Side chain edits in a minibinder for a Mycolicibacter protein

A tyrosine stands out from a beta strand of the target, a nuclear transport factor 2 family protein from Mycolicibacter. It shares the binding site with valines, threonines, a tryptophan and several charged residues. All structures and effects described here are computed predictions, not measurements.

The target sequence is: MRAALRNYAEAKNRHDVEAILTAYSPDGRYQDPGVRQPIIGRPQLRTFYTAFFESVPDYRGEFDGMAFGEDTVVVWGRMTGTTHTDLLGLPVRPGSRFEVPVTFVCTFRGGQLISDVGYFDTRILHRQVGRQNR

The starting design, a 93-residue minibinder that meets the target with its second and third helices, is: LSEKFDEELDELEEELKDDDENAFIIKIAKLILNLARANDGDMEARRALITLLKLIVRQEEGEDEGMDALMAVLKGVIEELEEEQAAAEAAAS

The predicted pose of the binder on its target:
């Protein structure tokens, strides 16, 4: 579980979409509660991560710590990057930078990631990169 | 950190076992309780767990009656963890 998490996190920081998909089970899911519907399965995950790294070509996630359960790990840290297109359902000011605390809840089965849930304060992200018209 | 929260979460888990979203949040809450106890001397980890609990409550509160009951338990956990954190910080100064 620890090695699988490390490989997944490193693949995200390399923007290696195919390595990310290999870390997931075939029907694995990613979810940001309160932001969007879950993204389920490798074809949808490929579309999501491809678009995400195009929007944030300098994306980086940095883990400050983690805590392990039986088949689940909670990882906290921060995500950073520069936005160029709408991000996570948020209309953005292109070229805006973010640094947002994030916590991921990852569930594993058979060495594969079956669920990754990202928790972050959307108000912090909106304040940093959101369009602030009226 | 009181063990009454474990009992409250067990009761909610039984009441809400047919709702996958509630069951998942209850599992996370139990994990957070255990991690907070296991990391009693790690102020940064405990502060991060309090922050996560607050975010869960803010995002999930008001979604439905089952989630509201769970959020009430989590608010109690947050209050107790904050009291323990403040006491630990005062003792360290």
């Amino acid at each position: 579980m620890r090695a699988a998490l490390r490989n997944y996190a490193e693949a995200k920081n390399r923007h290696d979409v195919e390595a990310i998909l290999t870390a997931y089970s075939p029907d694995g899911r990613y979810q940001d509660p309160g932001v969007r519907q879950p993204i389920i399965g490798r074809p949808q995950l490929r579309t999501f991560y491809t678009a995400f790294f195009e929007s944030v070509p300098d994306y980086r996630g940095e883990f400050d710590g983690m805590a392990f359960g039986e088949d689940t790990v909670v990882v906290w840290g921060r995500m950073t990057g520069t936005t160029h297109t709408d991000l996570l359902g948020l209309p953005v000011r292109p070229g805006s930078r973010f640094e947002v605390p994030v916590t991921f809840v990852c569930t594993f089965r058979g060495g594969q990631l079956i669920s990754d849930v990202g928790y972050f304060d959307t108000r912090i992200l909106h304040r940093q990169v959101g369009r602030q018209n009226r | 950190l009181s063990e009454k929260f474990d009992e409250e979460l067990d009761e909610l888990e039984e009441e809400l076992k047919d709702d996958d979203e509630n069951a998942f949040i209850i599992k996370i809450a139990k994990l957070i309780l255990n991690l907070a106890r296991a990391n009693d001397g790690d102020m940064e980890a405990r502060r991060a767990l309090i922050t996560l609990l607050k975010l869960i409550v803010r995002q999930e509160e008001g979604e439905d009656e089952g989630m509201d009951a769970l959020m009430a338990v989590l608010k109690g956990v947050i209050e107790e963890l904050e009291e323990e954190q403040a006491a630990a910080e005062a003792a360290a100064s």

Each variant is made from, and compared with, the best design so far, called the working design.

What does L55A do in the binder's third helix? It comes out behind in the prediction. Leu55 rests against the target's Tyr119, Phe120 and Asp121, whereas the alanine variant cannot be placed reliably on the target. A methyl group is probably too short to cover that patch.

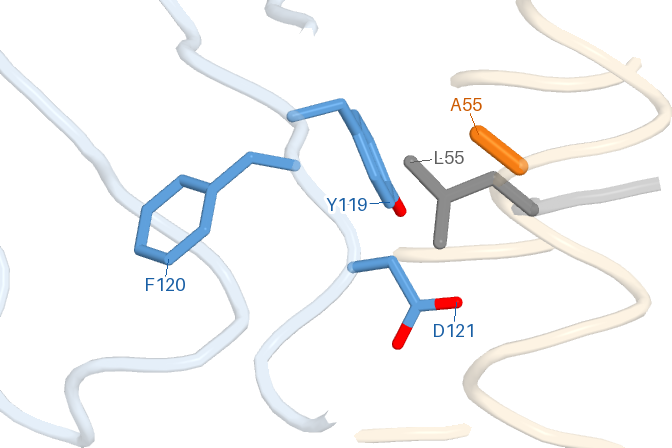
L55A beside Tyr119, Phe120 and Asp121, with the old side chain gray, the new one orange and target residues blue. These views use one predicted model apiece and draw its polar contacts as dashes; a bond that most other predictions lack is treated as absent in the text.

How does I56L, one position along, fare? This variant also falls behind in the prediction. Ile56 lies against the target's Tyr119, and with leucine the binder's placement becomes uncertain. The two side chains are isomers, so the position of the branch seems to matter here.

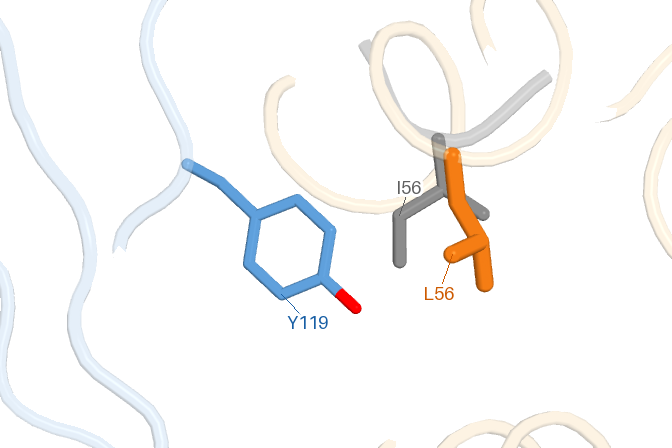
I56L beside the target's Tyr119.

What happens with L35K in the second helix? It comes out about level and is not kept. Leu35 only grazes the target's Ala67 and Phe68, while lysine leans on Ala67 and hydrogen-bonds to the backbone of Met66. Binder Lys27 gains a salt bridge to target Asp71, but binder Gln59 loses its hydrogen bond to the target's Phe120 backbone. Gains and losses may cancel.

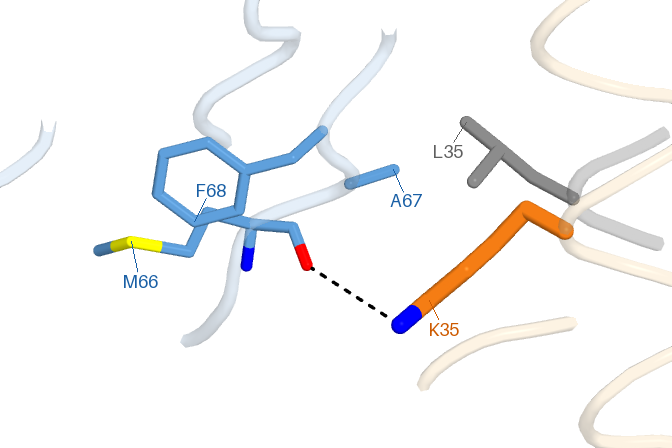
L35K with the target's Met66, Ala67 and Phe68.

What if L31G removes a side chain from the same helix? The variant comes out far ahead in the prediction and becomes the working design. Leu31 sits against the target's Thr72, which glycine hardly reaches. Elsewhere, binder Glu21 gains a salt bridge to target Arg29 and contact with Arg36, and binder Phe24 also meets Arg29, while binder Arg58 stops packing against target Arg123. Removing bulk plausibly lets the helix settle differently.

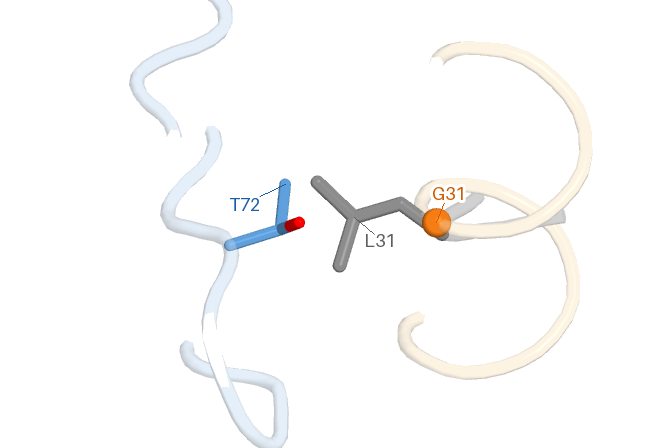
L31G near the target's Thr72, with the old binder laid onto the new pose.

How does L55K compare with this new working design? The prediction puts it far behind. Where leucine covers the target's Tyr119, Phe120 and Asp121, lysine merely brushes Pro101, Thr103 and Tyr119. Binder Glu44 also loses a hydrogen bond to target Trp76. Together with the alanine result, this suggests that position 55 needs both bulk and nonpolar character.

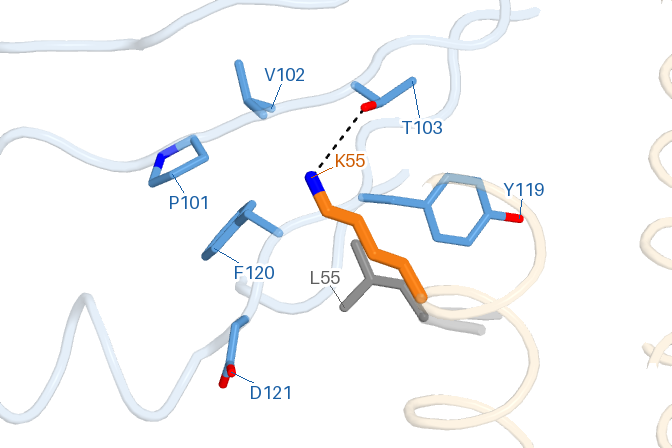
L55K among the target's Pro101, Thr103, Tyr119, Phe120 and Asp121.

What comes of R58Y, a turn further along the third helix? It finishes roughly even, and arginine stays. Arg58 forms a salt bridge with the target's Asp121 but lies near the like charge of Arg123. Tyrosine gives up the bridge and rests against Arg123, so losing an attraction may be offset by losing a repulsion and gaining some packing.

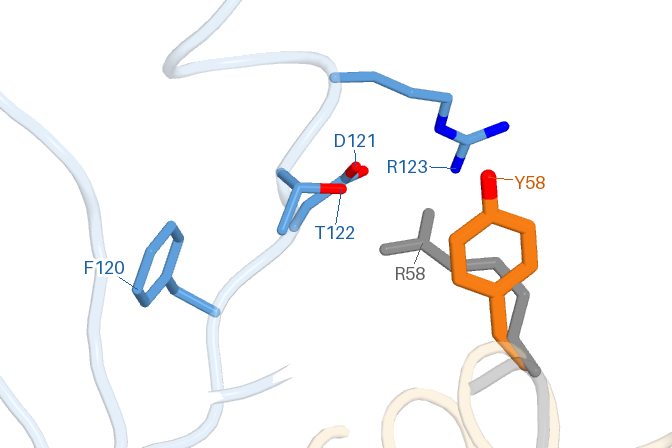
R58Y near the target's Asp121 and Arg123.

Where does L35E land? It lands far behind in the prediction. In the Gly31 design, Leu35 nestles among the target's Ala67, Phe68, Gly69, Thr72, Val73 and Val74, and glutamate leaves no dependable model of the complex. Burying a carboxylate there is probably costly. Lysine is tolerated in the starting design, but there this position is hardly engaged.

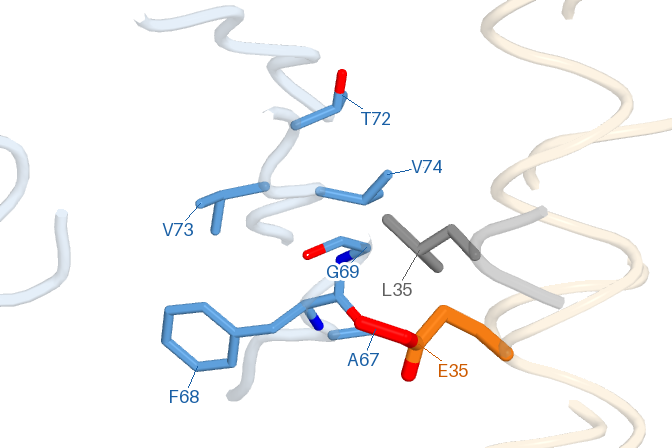
L35E with the target's Ala67, Phe68, Thr72 and Val74.

What is the effect of N39V in the second helix? This variant trails far behind in the prediction. Asn39 touches the target's Ala67 and hydrogen-bonds to the backbone of Phe68. Valine's side chain cannot make such a bond, which may be why the binder no longer finds a well-defined position.

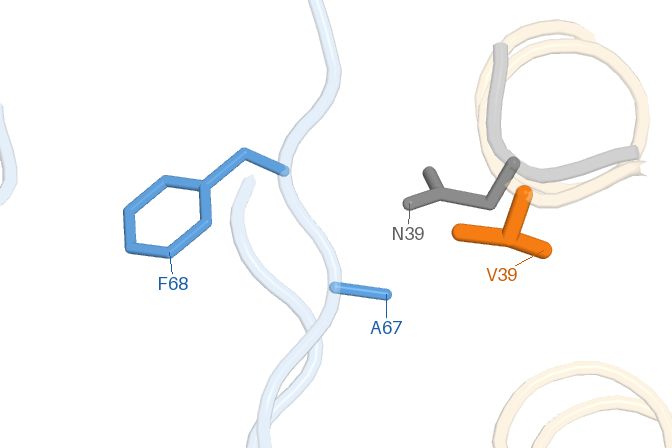
N39V near the target's Ala67 and Phe68, with the variant laid onto the earlier design's pose.

How about E44F in the third helix? It comes out far behind in the prediction. Glu44 both lies against the target's Trp76 and hydrogen-bonds to it, while the phenylalanine variant has no trustworthy docking. A ring could in principle stack on tryptophan, but the lost polar group or the added bulk appears to count for more.

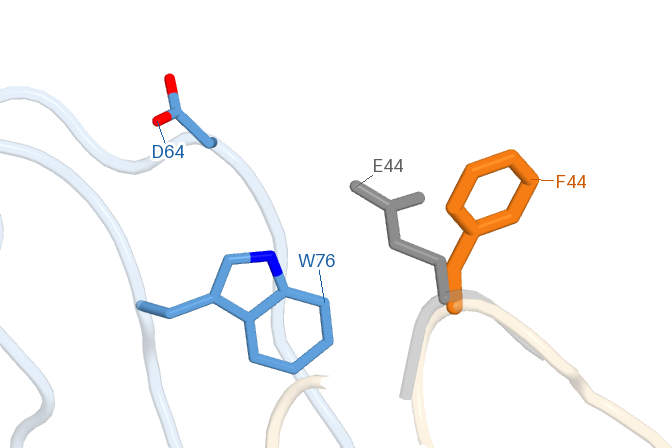
E44F near the target's Asp64 and Trp76, with the variant laid onto the earlier design's pose.

What follows from L49D, also in the third helix? The prediction leaves it far behind. Leu49 makes a nonpolar contact with the target's Val74, and with aspartate the arrangement of the two proteins is unresolved. A short, charged side chain would likely shed water here without finding a partner in return.

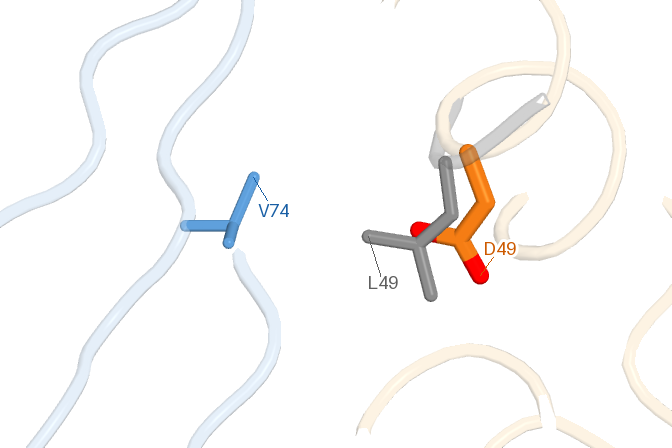
L49D beside the target's Val74.

What does a longer side chain do in A45M? It puts the variant far behind in the prediction. Ala45 only skims the target's Ala67 and Trp76, and methionine yields no reliable complex to inspect. Crowding is a possible cause, since a light contact need not mean spare room.

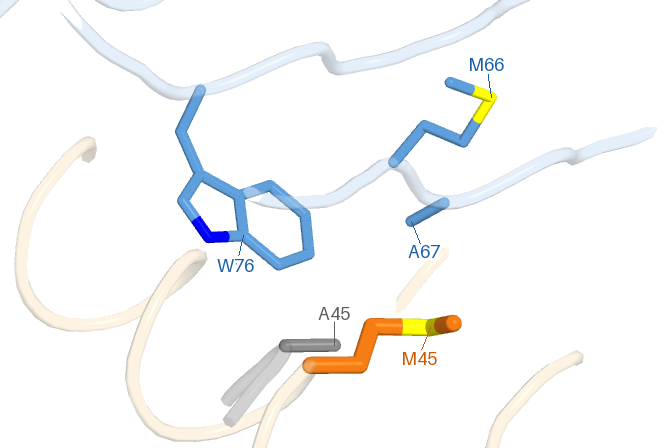
A45M with the target's Met66, Ala67 and Trp76.

How does the design respond to I56R? It drops far behind in the prediction. Isoleucine's contact with the target's Tyr119 gives way to an uncertain placement of the whole binder. Arginine is long and charged, but leucine also falls short, so the preference seems to be for isoleucine's shape as well as its nonpolar surface.

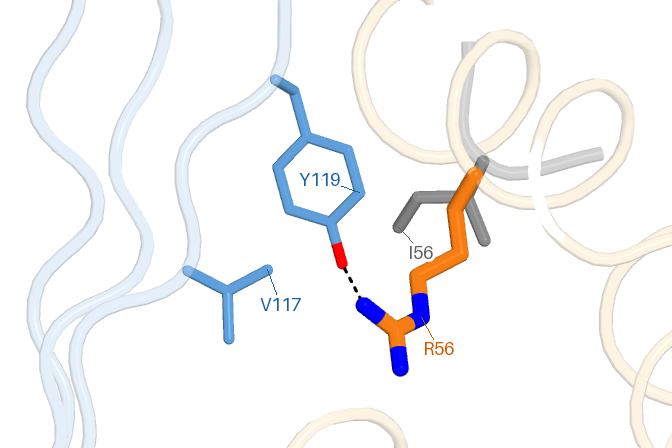
I56R near the target's Val117 and Tyr119.

What happens when R58E reverses a charge? The variant ends far behind in the prediction. The salt bridge switches from the target's Asp121 to its Arg123, and distant contacts disappear: binder Glu21, Phe24 and Ile28 leave target Arg36, Ser115 and Val105, respectively. Since tyrosine is tolerated, losing the original bridge is unlikely to be the whole cause. A negative charge near Asp121 may shift the binder.

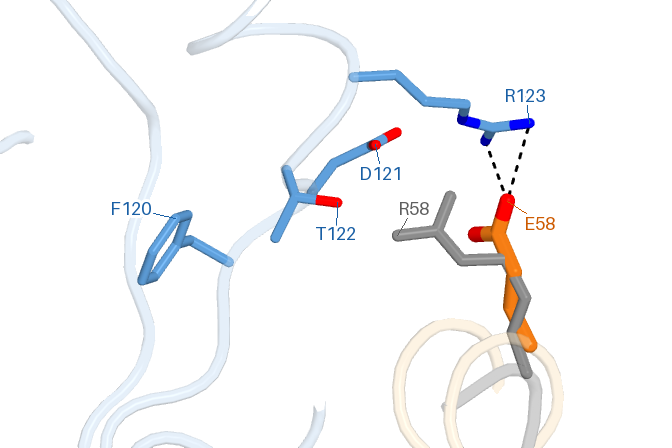
R58E near the target's Asp121 and Arg123.

How does L35V turn out in the second helix? It comes out far ahead in the prediction and joins Gly31 in the working design. Valine keeps leucine's contacts with the target's Ala67, Phe68, Thr72 and Val74 and gives up Gly69 and Val73. Binder Ile28 now reaches target Val117, binder Ile32 reaches target Val105, and binder Asn34 hydrogen-bonds to the target's Glu70 backbone. Some contacts go, including the hydrogen bond from binder Glu44 to target Trp76, but the smaller nonpolar side chain seems to seat the helix better.

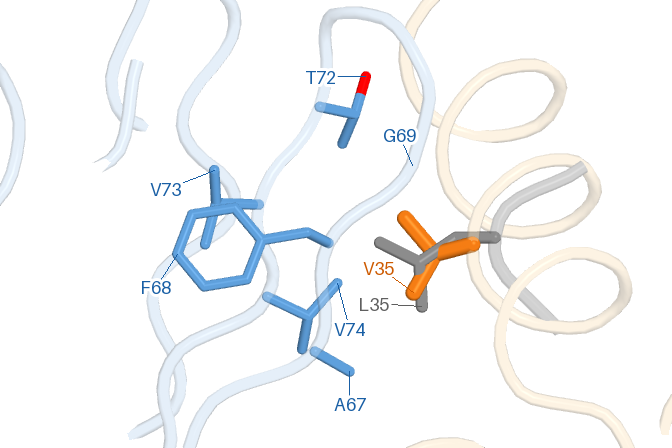
L35V with the target's Ala67, Phe68, Gly69, Thr72, Val73 and Val74.

What does L52H do in the middle of the third helix? The prediction places it far behind the new working design. Leu52 fits among the target's Val74, Thr103, Val105 and Tyr119, whereas histidine makes only glancing contact with Thr103. A flat, polar ring appears poorly matched to this largely nonpolar patch.

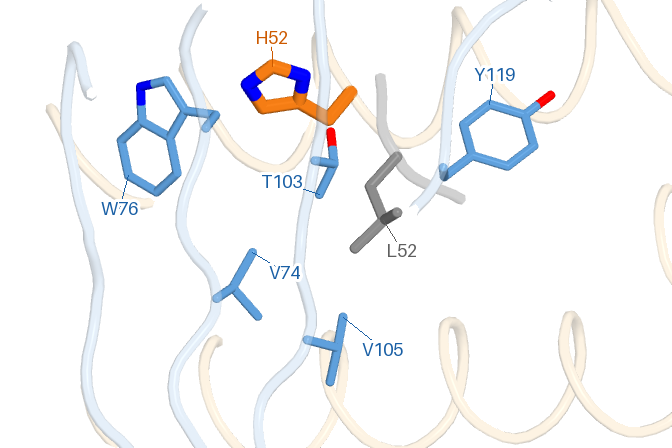
L52H among the target's Val74, Thr103, Val105 and Tyr119.

And L52K at the same position? It too comes out far behind in the prediction. Lysine retains contact with the target's Thr103, Val105 and Tyr119 and adds a hydrogen bond to the Thr103 backbone, but loses Val74. That bond probably does not repay the cost of tucking a charge into the interface.

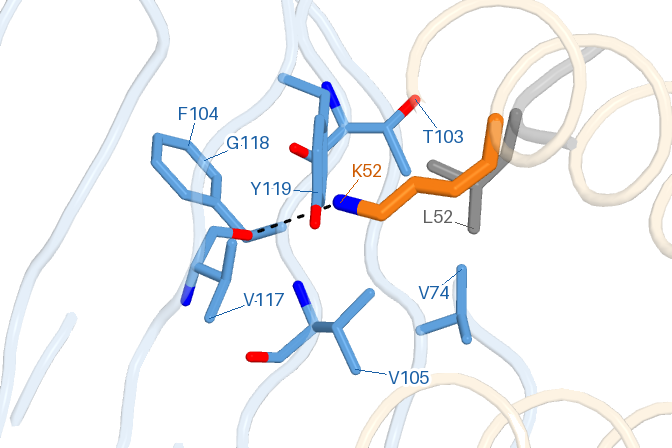
L52K among the target's Val74, Thr103, Val105 and Tyr119.

Where does L52W stand? This variant sits far behind in the prediction. Tryptophan presses on the target's Val105, Val117 and Tyr119 and hydrogen-bonds to the Val117 backbone, but lacks leucine's contacts with Val74 and Thr103. Binder Val35 also leaves target Phe68, and binder Lys27 nears the like charge of target Arg109. The large ring may push the binder out of position.

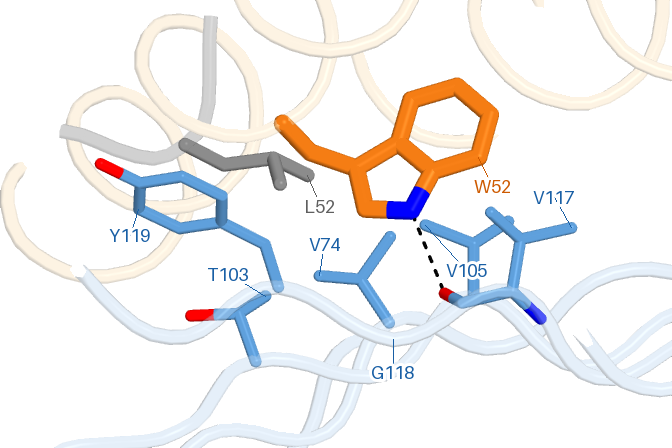
L52W among the target's Val74, Thr103, Val105, Val117 and Tyr119.

What does E60H do further along the third helix? It comes out ahead in the prediction and is kept. Glu60 scarcely reaches the target's Pro33, while histidine lies against the target's Tyr119 and hydrogen-bonds to it. Binder Gln59 trades its bond to the target's Phe120 backbone for contact with Pro33 and Tyr119. A polar ring plausibly suits tyrosine, which offers both an aromatic surface and a hydroxyl.

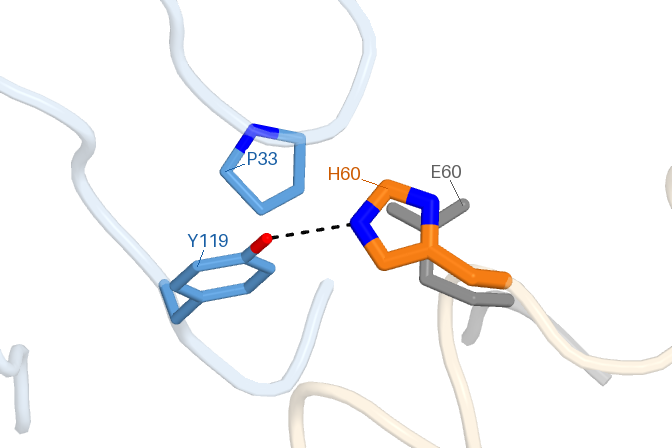
E60H with the target's Pro33 and Tyr119.

The best design overall carries L31G, L35V and E60H. It comes out far ahead of the start in the prediction, with a confidently modelled interface.

Its sequence is: LSEKFDEELDELEEELKDDDENAFIIKIAKGILNVARANDGDMEARRALITLLKLIVRQHEGEDEGMDALMAVLKGVIEELEEEQAAAEAAAS

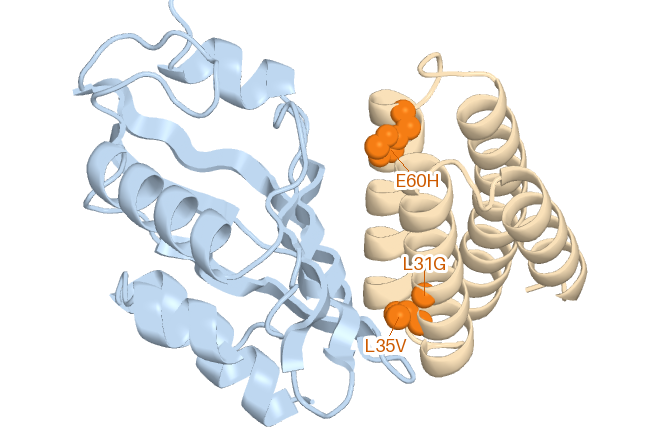
The whole final complex, with the target pale blue, the binder pale orange and the side chains that differ from the start as orange spheres.

Against this target, the predictions favor closely fitted nonpolar side chains over the strands. On the binder's third helix, that means Leu52, Leu55 and Ile56 around the target's Tyr119, and Leu49 against the target's Val74. On the second helix, Phe24, Ile28 and Ile32 cover the patch around the target's Val105 and Val117, though no variant tests them directly. Smaller residues are preferred near the target's Thr72, with glycine at binder position 31 and valine at 35.

Around this core, the predictions favor polar residues with a partner in reach: binder Asn39 at the target's Phe68 backbone and binder His60 at the target's Tyr119. Binder position 58 accepts arginine or tyrosine but disfavors glutamate. The predictions also argue against charges at binder positions packed into the interface, rings at 52, alanine at 55, and extra bulk at 44 and 45 beside the target's Trp76. A new hydrogen bond or salt bridge is not enough to improve predicted binding when the surrounding fit suffers.